Target, the thiamine biosynthesis protein ThiS from Chitinophaga: MNITINHQIEEVAENACLHDVVQERLGEKLHGIAVAVNHVVIPRERYATHALQANDNILIIKATQGG

Starting antibody Fv: VH: QVQLQESGPGLVKPSETLSLTCTVSGGSILIGFNAWGWIRQPPGKGLEWIGSILIGVGTYYNPSLKSRVTISVDTSKNQFSLKMNSMTAADTAVYYCARMELIFEDEYTIDDIGPVAYWGQGTLVTVSS VL: QSALTQPPSVSGAPGQRVAISCTGSSANVGSGYDVHWYQQLPRTAPKLLIYGSSSRASGVPDRFSGSQSGTSASLVITGLQPEDEADYFCQSFDDDLKGWVFGTGTKVTVL

This is the structural model for those sequences.
């Protein structure tokens, strides 16, 4: 099925969850990352249970708060 | 449109923990990328930022208060909360919950937490000695 | 000493111009951090007035303007109105304190 990640169309498995997509794109580098699906922020603890639908719009953003 | 309302005790004994809750109405705290936080004002004095939470990202605290402050979110109740341990008379203040706008470096990168766009009504917390 | 210093008070007659300085340092305004301004009417919560140093928040009249230069920022009110009598606070980020800081506040009195 097709979804959109940061305005780029991506093909993913029909049963993909949000965790699968985030893991593939970012690996373990989740510090400072927020994710929204269709403009709704999905907390990190819900990534594994959030089933994706065709044409979902995923926004992945990073906070660069420096030290 | 979006409205914020503080709730919690108006009186706290010295050394005890302050617990405040902010209820958000007119919109979900999960819609869009925003920061939510707490600011206080001692009577007749200036404003002090306590801390902010960027849901999904992390929590940011005033370093002078960090050792005794916790901010948390209850998404099912559309609320966020402040706990502040070891209260003293110096902590007597009006406490505001707030929504801060984000400053983006680019479309996918948050540069900083920006201005306080929405303020709650404020709640006076007195620490009696 | 506060990281952002403002005059304690300024005053003007209706129709006049007043300016409120926000004096910072190289650790805050001088590092290019934005300056935001808030108006606090008596017994009310603060309200965002100016953000990004010079942009007016929604519903704010164009008689309010902000600017930033060097290590300082300024809020100017032209055509001063009785309802402008309030406390005004600037805000920025400070690299040394590692946090958001507010100015010392300025009471504007309309004569």
């Amino acid at each position: 099925m097709n979804i959109t990640i940061n305005h780029q169309i991506e093909e993913v498995a029909e049963n993909a969850c949000l965790h699968d997509v985030v893991q593939e794109r970012l690996g373990e580098k989740l510090h400072g990352i927020a994710v929204a699906v269709n403009h709704v922020v999905i907390p990190r603890e819900r990534y594994a249970t959030h089933a994706l639908q065709a044409n979902d719009n995923i926004l992945i953003i990073k906070a660069t708060q420096g030290g | 449109q979006v409205q914020l309302q503080e709730s919690g005790p108006g009186l706290v004994k010295p050394s005890e923990t302050l617990s405040l809750t902010c209820t958000v109405s007119g919109g979900s705290i999960l819609i869009g990328f925003n920061a939510w936080g707490w600011i206080r004002q001692p009577p007749g004095k200036g404003l002090e930022w306590i801390g902010s939470i960027l849901i999904g990202v992390g929590t940011y605290y005033n370093p002078s208060l960090k050792s005794r402050v916790t901010i948390s979110v209850d998404t099912s109740k559309n609320q966020f909360s402040l706990k502040m341990n070891s209260m003293t008379a110096a902590d007597t203040a009006v406490y505001y919950c707030a929504r801060m706008e984000l400053i983006f470096e680019d479309e996918y990168t948050i540069d900083d937490i920006g201005p306080v766009a929405y303020w709650g009504q404020g709640t006076l917390v007195t620490v009696s000695s | 000493q506060s990281a952002l210093t403002q005059p304690p008070s300024v005053s003007g007659a209706p129709g006049q111009r007043v300016a409120i300085s926000c004096t910072g340092s190289s650790a805050n305004v001088g590092s290019g951090y934005d300056v935001h301004w808030y108006q606090q009417l008596p017994r009310t919560a603060p309200k965002l007035l100016i953000y990004g140093s010079s942009s007016r928040a929604s519903g704010v009249p164009d008689r309010f303007s902000g600017s930033q230069s060097g290590t300082s920022a300024s809020l100017v009110i032209t055509g001063l109105q009785p309802e402008d009598e309030a406390d005004y606070f600037c805000q920025s980020f400070d690299d040394d304190l590692k946090g958001w800081v507010f100015g010392t506040g300025t009471k504007v009195t309309v004569l």

The site covers target strands around Ala34 and Ile61, loops around Asn6 and His39, a helix at Arg44, and the tail beyond Lys62. Every structure and binding outcome here is computed, not measured. Numbering is sequential along each chain, and residues not marked heavy or light belong to the target. Each step modifies the reference, the best design so far.

Problem: Step 1 makes heavy Phe33→Asp, Gly56→Pro and Glu107→Ala. The phenylalanine lies against Ala34, Val35, Ala36, Val41, Leu59 and Ile61. The glycine backbone hydrogen-bonds to Arg44, and the glutamate to His7. Does predicted binding drop?

Solution: Yes, sharply, and no reliable pose emerges. A charge on that hydrophobic patch is probably costly, though the other changes may contribute.

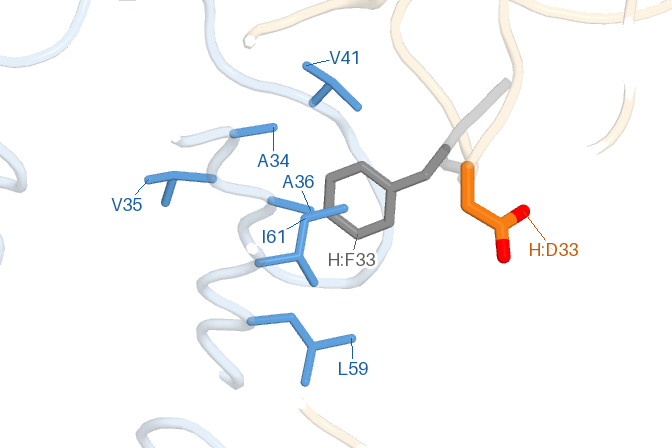
Heavy Phe33→Asp laid onto the earlier pose near Ala34, Val41 and Ile61, with the old side chain gray, the new orange and the target blue. These views use one predicted model apiece and draw its polar contacts as dashes; the text counts only contacts that most of the models share.

Problem: Step 2 makes heavy Ile31→Leu, Gly32→Asp and Thr109→Ala. The isoleucine grazes His39 and Val40, the glycine pairs backbones with His39, and the threonine brushes Lys62 and Thr64. Predicted gain, loss or no change?

Solution: A large loss, with no dependable placement. The glycine, which had the firmest contact, is a plausible suspect.

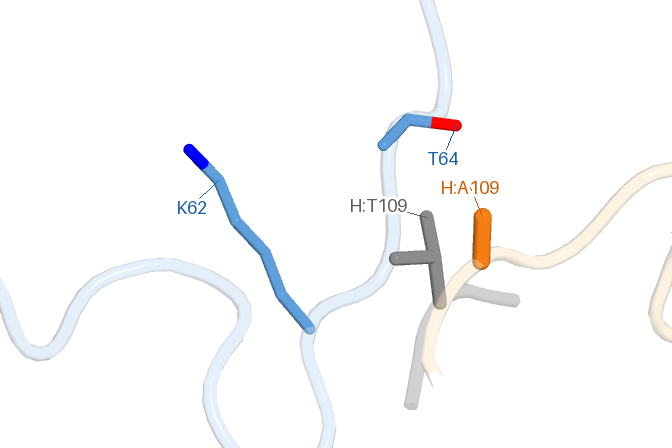
Heavy Thr109→Ala laid onto the earlier pose beside Lys62 and Thr64.

Problem: Step 3 makes heavy Ile31→His and Tyr108→Ser. The isoleucine skims His39 and Val40. The tyrosine rests on Asn6 and His7 and hydrogen-bonds to the backbones of Asn6 and Lys62. Is modelled binding tighter, looser or the same?

Solution: Looser. The histidine only grazes His39, and light Phe93 now meets Gly66. Serine keeps the Lys62 backbone pairing but seems too short to cover Asn6 and His7.

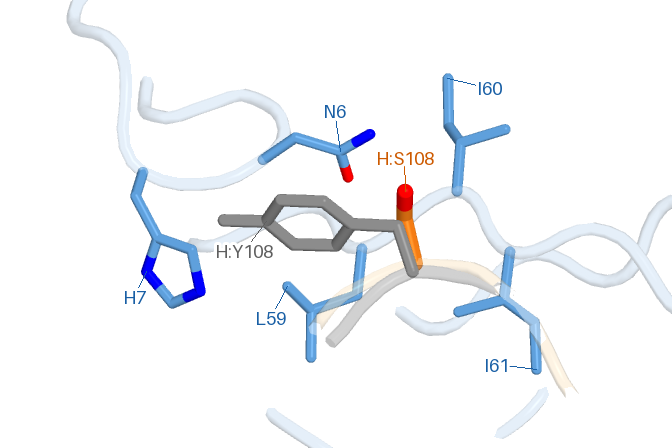
Heavy Tyr108→Ser near Asn6, His7 and Ile61.

Problem: Step 4 makes heavy Ile31→Arg, heavy Asn34→Tyr and light Trp100→Ile. The old isoleucine brushes His39 and Val40, the asparagine has no lasting contact, and the tryptophan grazes Gln65. Does predicted binding drop?

Solution: No, it climbs, and all three changes enter the reference. The arginine skims Asn38, His39 and Val40, while the other new residues make no consistent contact. Heavy Ile110 picks up Lys62, and heavy Phe33 leaves Val35. These small shifts do not explain the gain.

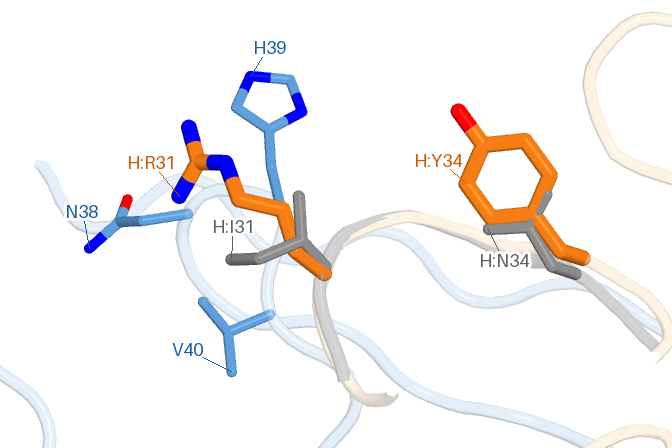
Heavy Ile31→Arg and Asn34→Tyr, shown with Asn38, His39 and Val40.

Problem: Step 5 makes heavy Phe33→Leu, Phe104→Asp and Tyr108→Lys. The first ring covers the hydrophobic patch, the second leans on Ile61, and the tyrosine lies over Asn6, His7 and Leu59. Computed gain, loss or no change?

Solution: A large loss, without a trustworthy pose. Removing three aromatic rings, two in favor of charges, likely strips away too much nonpolar packing.

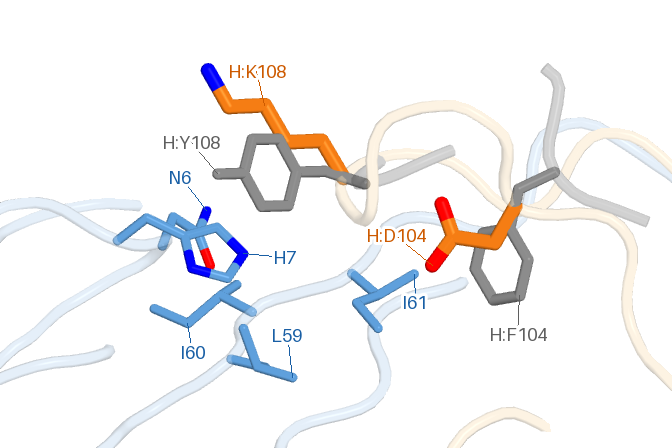
Heavy Tyr108→Lys and Phe104→Asp near Asn6, His7, Leu59 and Ile61.

Problem: Step 6 makes heavy Arg31→Trp, Ile55→Lys and Asp111→Asn. The old residues lightly touch Asn38 through Val40, Ala34 and Val41, and Thr64, respectively. Is predicted binding tighter, looser or the same?

Solution: Looser. The tryptophan and asparagine stay peripheral, while lysine settles against Val41 and Pro43. Heavy Phe33 regains Val35, and heavy Tyr108 loses Leu59. Nonpolar neighbors may suit lysine's charge poorly, but the cause is unresolved.

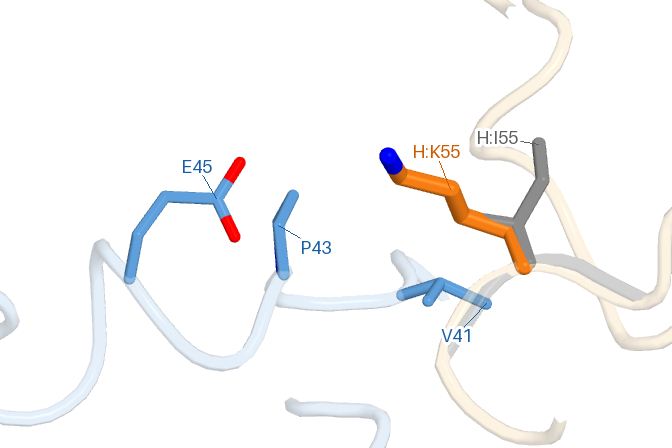
Heavy Ile55→Lys near Val41, Pro43 and Glu45.

Problem: Step 7 makes heavy Gly56→Gln and Asp112→Arg. The glycine offers a backbone hydrogen bond to Arg44, and the aspartate has no persistent partner. Does modelled binding drop?

Solution: No, it climbs, and both changes join the reference. Glutamine keeps that bond, lies against Ala34 and Pro43, and hydrogen-bonds to the Arg44 backbone. The new arginine brushes Gln65, and heavy Leu30 gains packing against Val41. Heavy Thr75, Tyr108 and Ile110 lose contacts with Arg46, Leu59 and Lys62, respectively. Glutamine's reach and polar tip offer a likely explanation, though it is not tested alone.

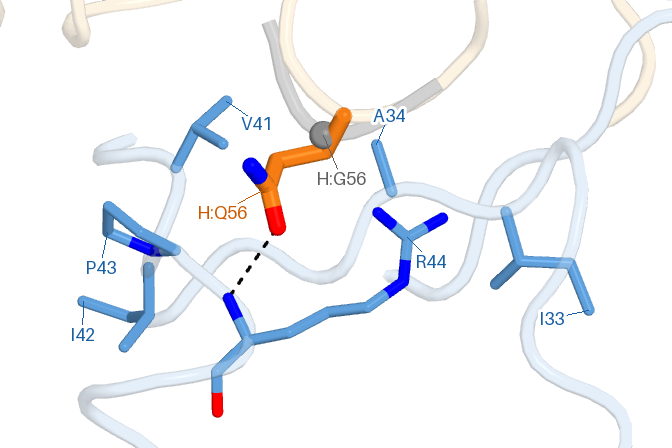
Heavy Gly56→Gln among Ala34, Pro43 and Arg44.

Problem: Step 8 makes heavy Val57→Ala, Tyr108→Arg and Ile110→Leu. The valine contacts target Gly32 and Ala34, the tyrosine covers Asn6, His7 and Ile61, and the isoleucine rests on Ile61 and Ala63. Predicted gain, loss or no change?

Solution: A large loss. Alanine merely skims the surface, leucine misses Ile61, and arginine keeps Asn6 but approaches the similarly charged Arg25. The backbone bonds to Lys62 and Thr64 survive, so thinner packing and repulsion probably share the blame.

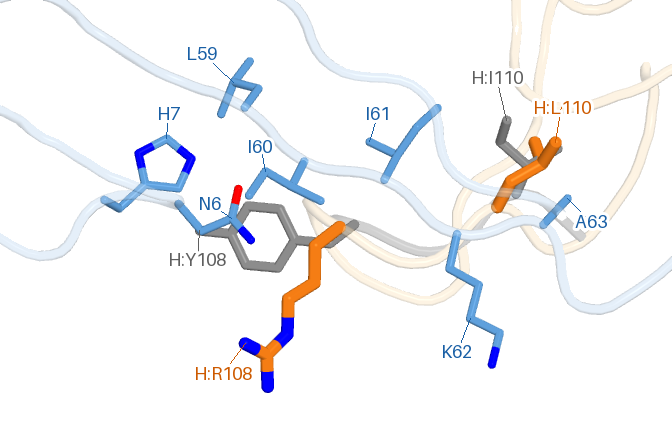
Heavy Tyr108→Arg and Ile110→Leu near Asn6, His7, Ile61 and Ala63.

Problem: Step 9 makes heavy Tyr108→Asp and Asp111→Arg. The tyrosine spans Asn6, His7 and Ile61, and the old aspartate's backbone bonds to Gln65. Is computed binding tighter, looser or the same?

Solution: Looser. The new aspartate bonds to Asn6 but misses His7 and Ile61. Heavy Arg111, heavy Arg112 and light Tyr33 all engage Gln65, while heavy Phe33, Val57 and Phe104 lose packing. Extra polar contacts on the tail apparently cannot make up for that.

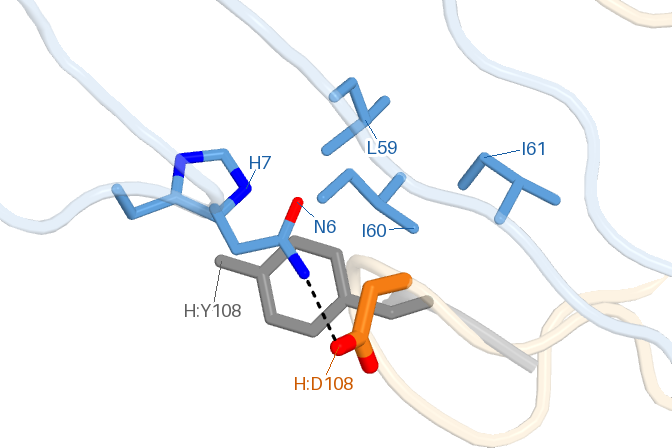
Heavy Tyr108→Asp near Asn6, His7 and Ile61.

Problem: Step 10 pairs heavy Gln56→Asn with Tyr108→Asp. The glutamine touches Ala34, Pro43 and Arg44, and the tyrosine Asn6, His7 and Ile61. Does predicted binding drop?

Solution: Yes, steeply. The shorter asparagine still contacts Ala34 and Arg44, but loses Pro43 and bonds to the Ile42 backbone instead of Arg44's. Aspartate retains only the Lys62 pairing. The fall exceeds step 9's, but both companion changes differ, so asparagine's share is uncertain.

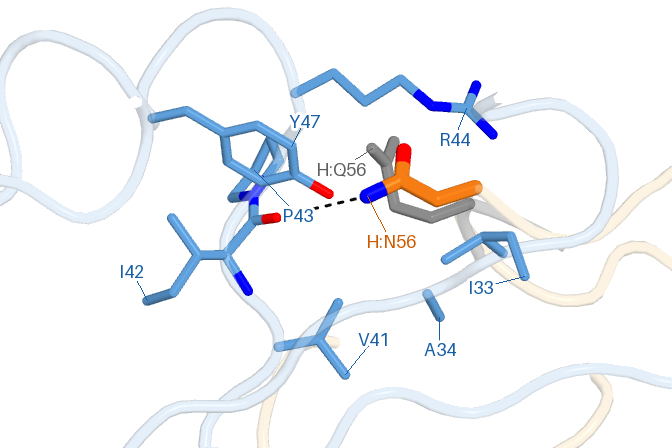
Heavy Gln56→Asn near Ala34, Ile42, Pro43 and Arg44.

Problem: Step 11 makes heavy Gly32→Ile, Phe33→Tyr and Tyr60→Ser. The glycine pairs with His39, the phenylalanine covers Ala34, Ala36, Val41 and Ile61, and the old tyrosine brushes the tail. Modelled gain, loss or no change?

Solution: A large loss. Isoleucine keeps the pairing and takes over Ala36, Val41 and Ile61, leaving the new tyrosine only glancing contacts. Serine loses touch with the tail. A side chain at heavy 32 may crowd the neighboring ring off its patch.

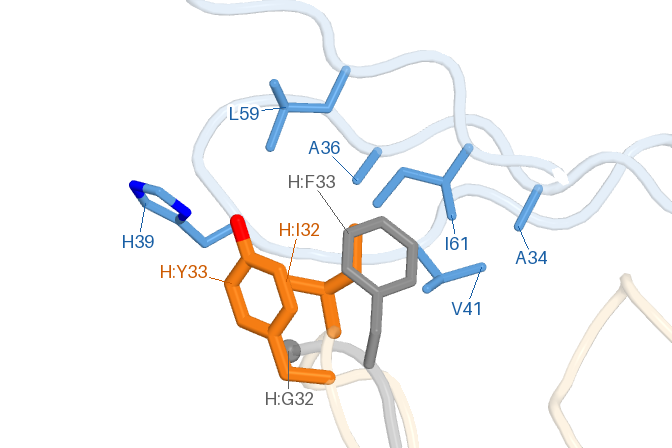
Heavy Gly32→Ile and Phe33→Tyr near Ala36, His39, Val41 and Ile61.

Problem: Step 12 makes heavy Ile55→Tyr and Tyr108→Trp. The isoleucine grazes Ala34 and Val41. The old tyrosine covers Asn6, His7 and Ile61, hydrogen-bonding to the first two. Is predicted binding tighter, looser or the same?

Solution: Looser. The new tyrosine meets Val41 as heavy Leu30 stops packing there, and heavy Ile110 regains Lys62. Tryptophan keeps Asn6 packing and the Lys62 pairing, but nothing else. An aromatic ring alone seems insufficient, so tyrosine's shape and hydroxyl may both matter.

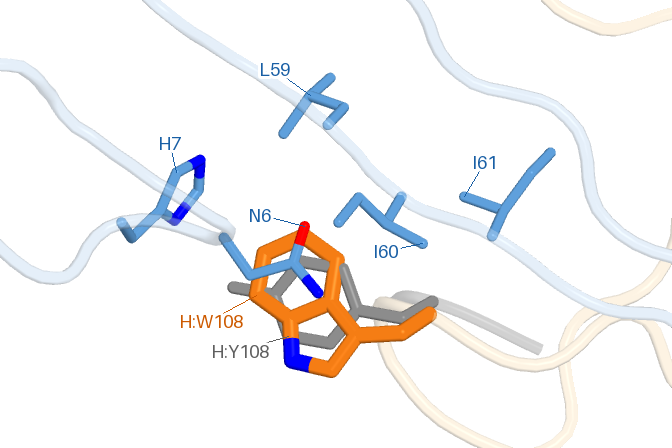
Heavy Tyr108→Trp near Asn6, His7 and Ile61.

Problem: Step 13 makes heavy Leu30→Val, Arg31→Glu and Gly32→Pro. The leucine packs and pairs backbones with Val41, the arginine skims Asn38 through Val40, and the glycine pairs with His39. Does computed binding drop?

Solution: Yes, sharply. Valine keeps its pairing but shifts its packing to Val40, and glutamate just brushes His39. Proline, which lacks a backbone NH, loses the His39 bond and presses on Ala36 and His39. Heavy Phe33 leaves Ala34, Ala36 and Val41, again suggesting crowding.

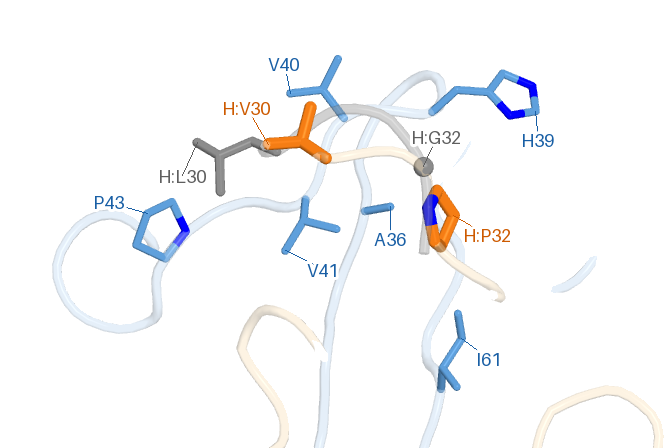
Heavy Leu30→Val and Gly32→Pro near Ala36, His39, Val40 and Val41.

Problem: Step 14 makes heavy Gly32→Arg and Tyr108→Arg. The glycine pairs with His39, and the tyrosine spans Asn6, His7 and Ile61. Predicted gain, loss or no change?

Solution: A large loss, with no credible pose. The crowding and repulsion suggested earlier could both apply.

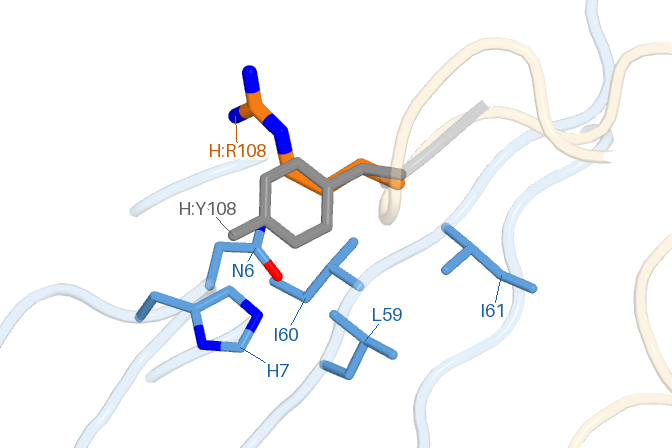
Heavy Tyr108→Arg, shown with Asn6, His7 and Ile61.

Problem: Step 15 makes heavy Leu30→Arg, Glu107→Asp and Tyr108→Pro. The leucine holds Val41, the glutamate grazes His7 and Ile61, and the tyrosine pairs backbones with Lys62 while covering Asn6, His7 and Ile61. Is modelled binding tighter, looser or the same?

Solution: Much looser. Arginine still bonds to Val41 but nears the positive Arg46, and aspartate makes no stable contact. Proline touches Asn6 and Ile61 without any of tyrosine's hydrogen bonds. Repulsion and the broken Lys62 pairing are both likely costs.

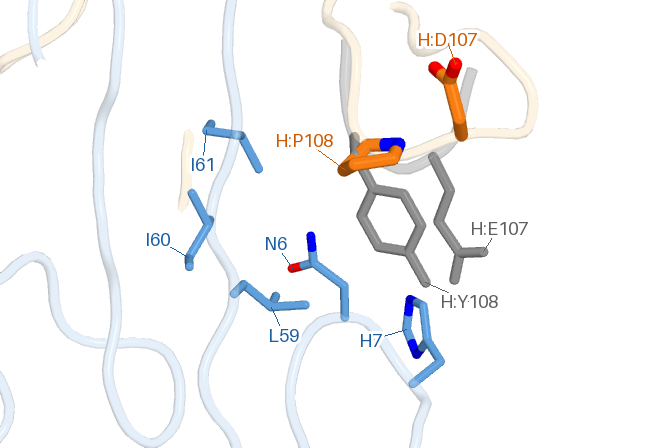
Heavy Tyr108→Pro and Glu107→Asp near Asn6, His7 and Ile61.

The best design is the step 7 reference, with a confidently modelled interface and far better predicted binding than the start. It carries heavy Ile31→Arg, Asn34→Tyr, Gly56→Gln and Asp112→Arg, plus light Trp100→Ile.

Its sequence: VH: QVQLQESGPGLVKPSETLSLTCTVSGGSILRGFYAWGWIRQPPGKGLEWIGSILIQVGTYYNPSLKSRVTISVDTSKNQFSLKMNSMTAADTAVYYCARMELIFEDEYTIDRIGPVAYWGQGTLVTVSS VL: QSALTQPPSVSGAPGQRVAISCTGSSANVGSGYDVHWYQQLPRTAPKLLIYGSSSRASGVPDRFSGSQSGTSASLVITGLQPEDEADYFCQSFDDDLKGIVFGTGTKVTVL

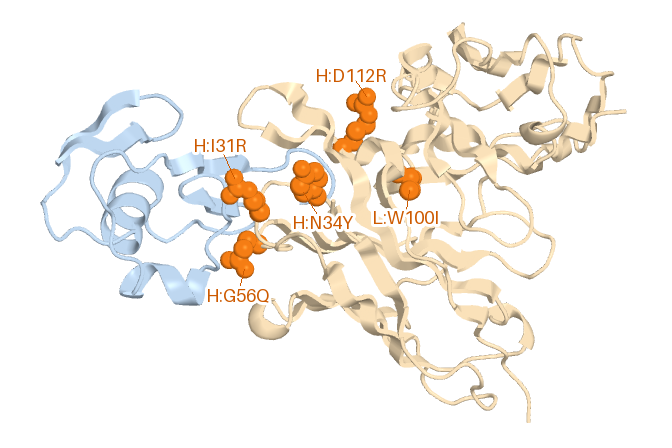
The whole final complex, with the target pale blue, the binder pale orange and side chains that differ from the start as orange spheres.

The predictions favor backbone pairing on either side of a covered hydrophobic patch. Heavy Leu30 and Gly32 pair with Val41 and His39, while heavy Tyr108 and Ile110 pair with Lys62 and Thr64. Between them, heavy Phe33, Val57, Phe104 and Ile110 supply nonpolar side chains for the surface around Ala34 and Ile61.

Changes always come in groups here, so individual preferences are inferences. The modelled site favors glycine at heavy 32, phenylalanine at heavy 33, tyrosine at heavy 108 to reach Asn6 and His7, and a long, neutral polar side chain at heavy 56 to reach the Arg44 backbone. It disfavors charges on the patch, bulk at heavy 32, proline where backbones pair, and positive side chains near Arg25 or Arg46.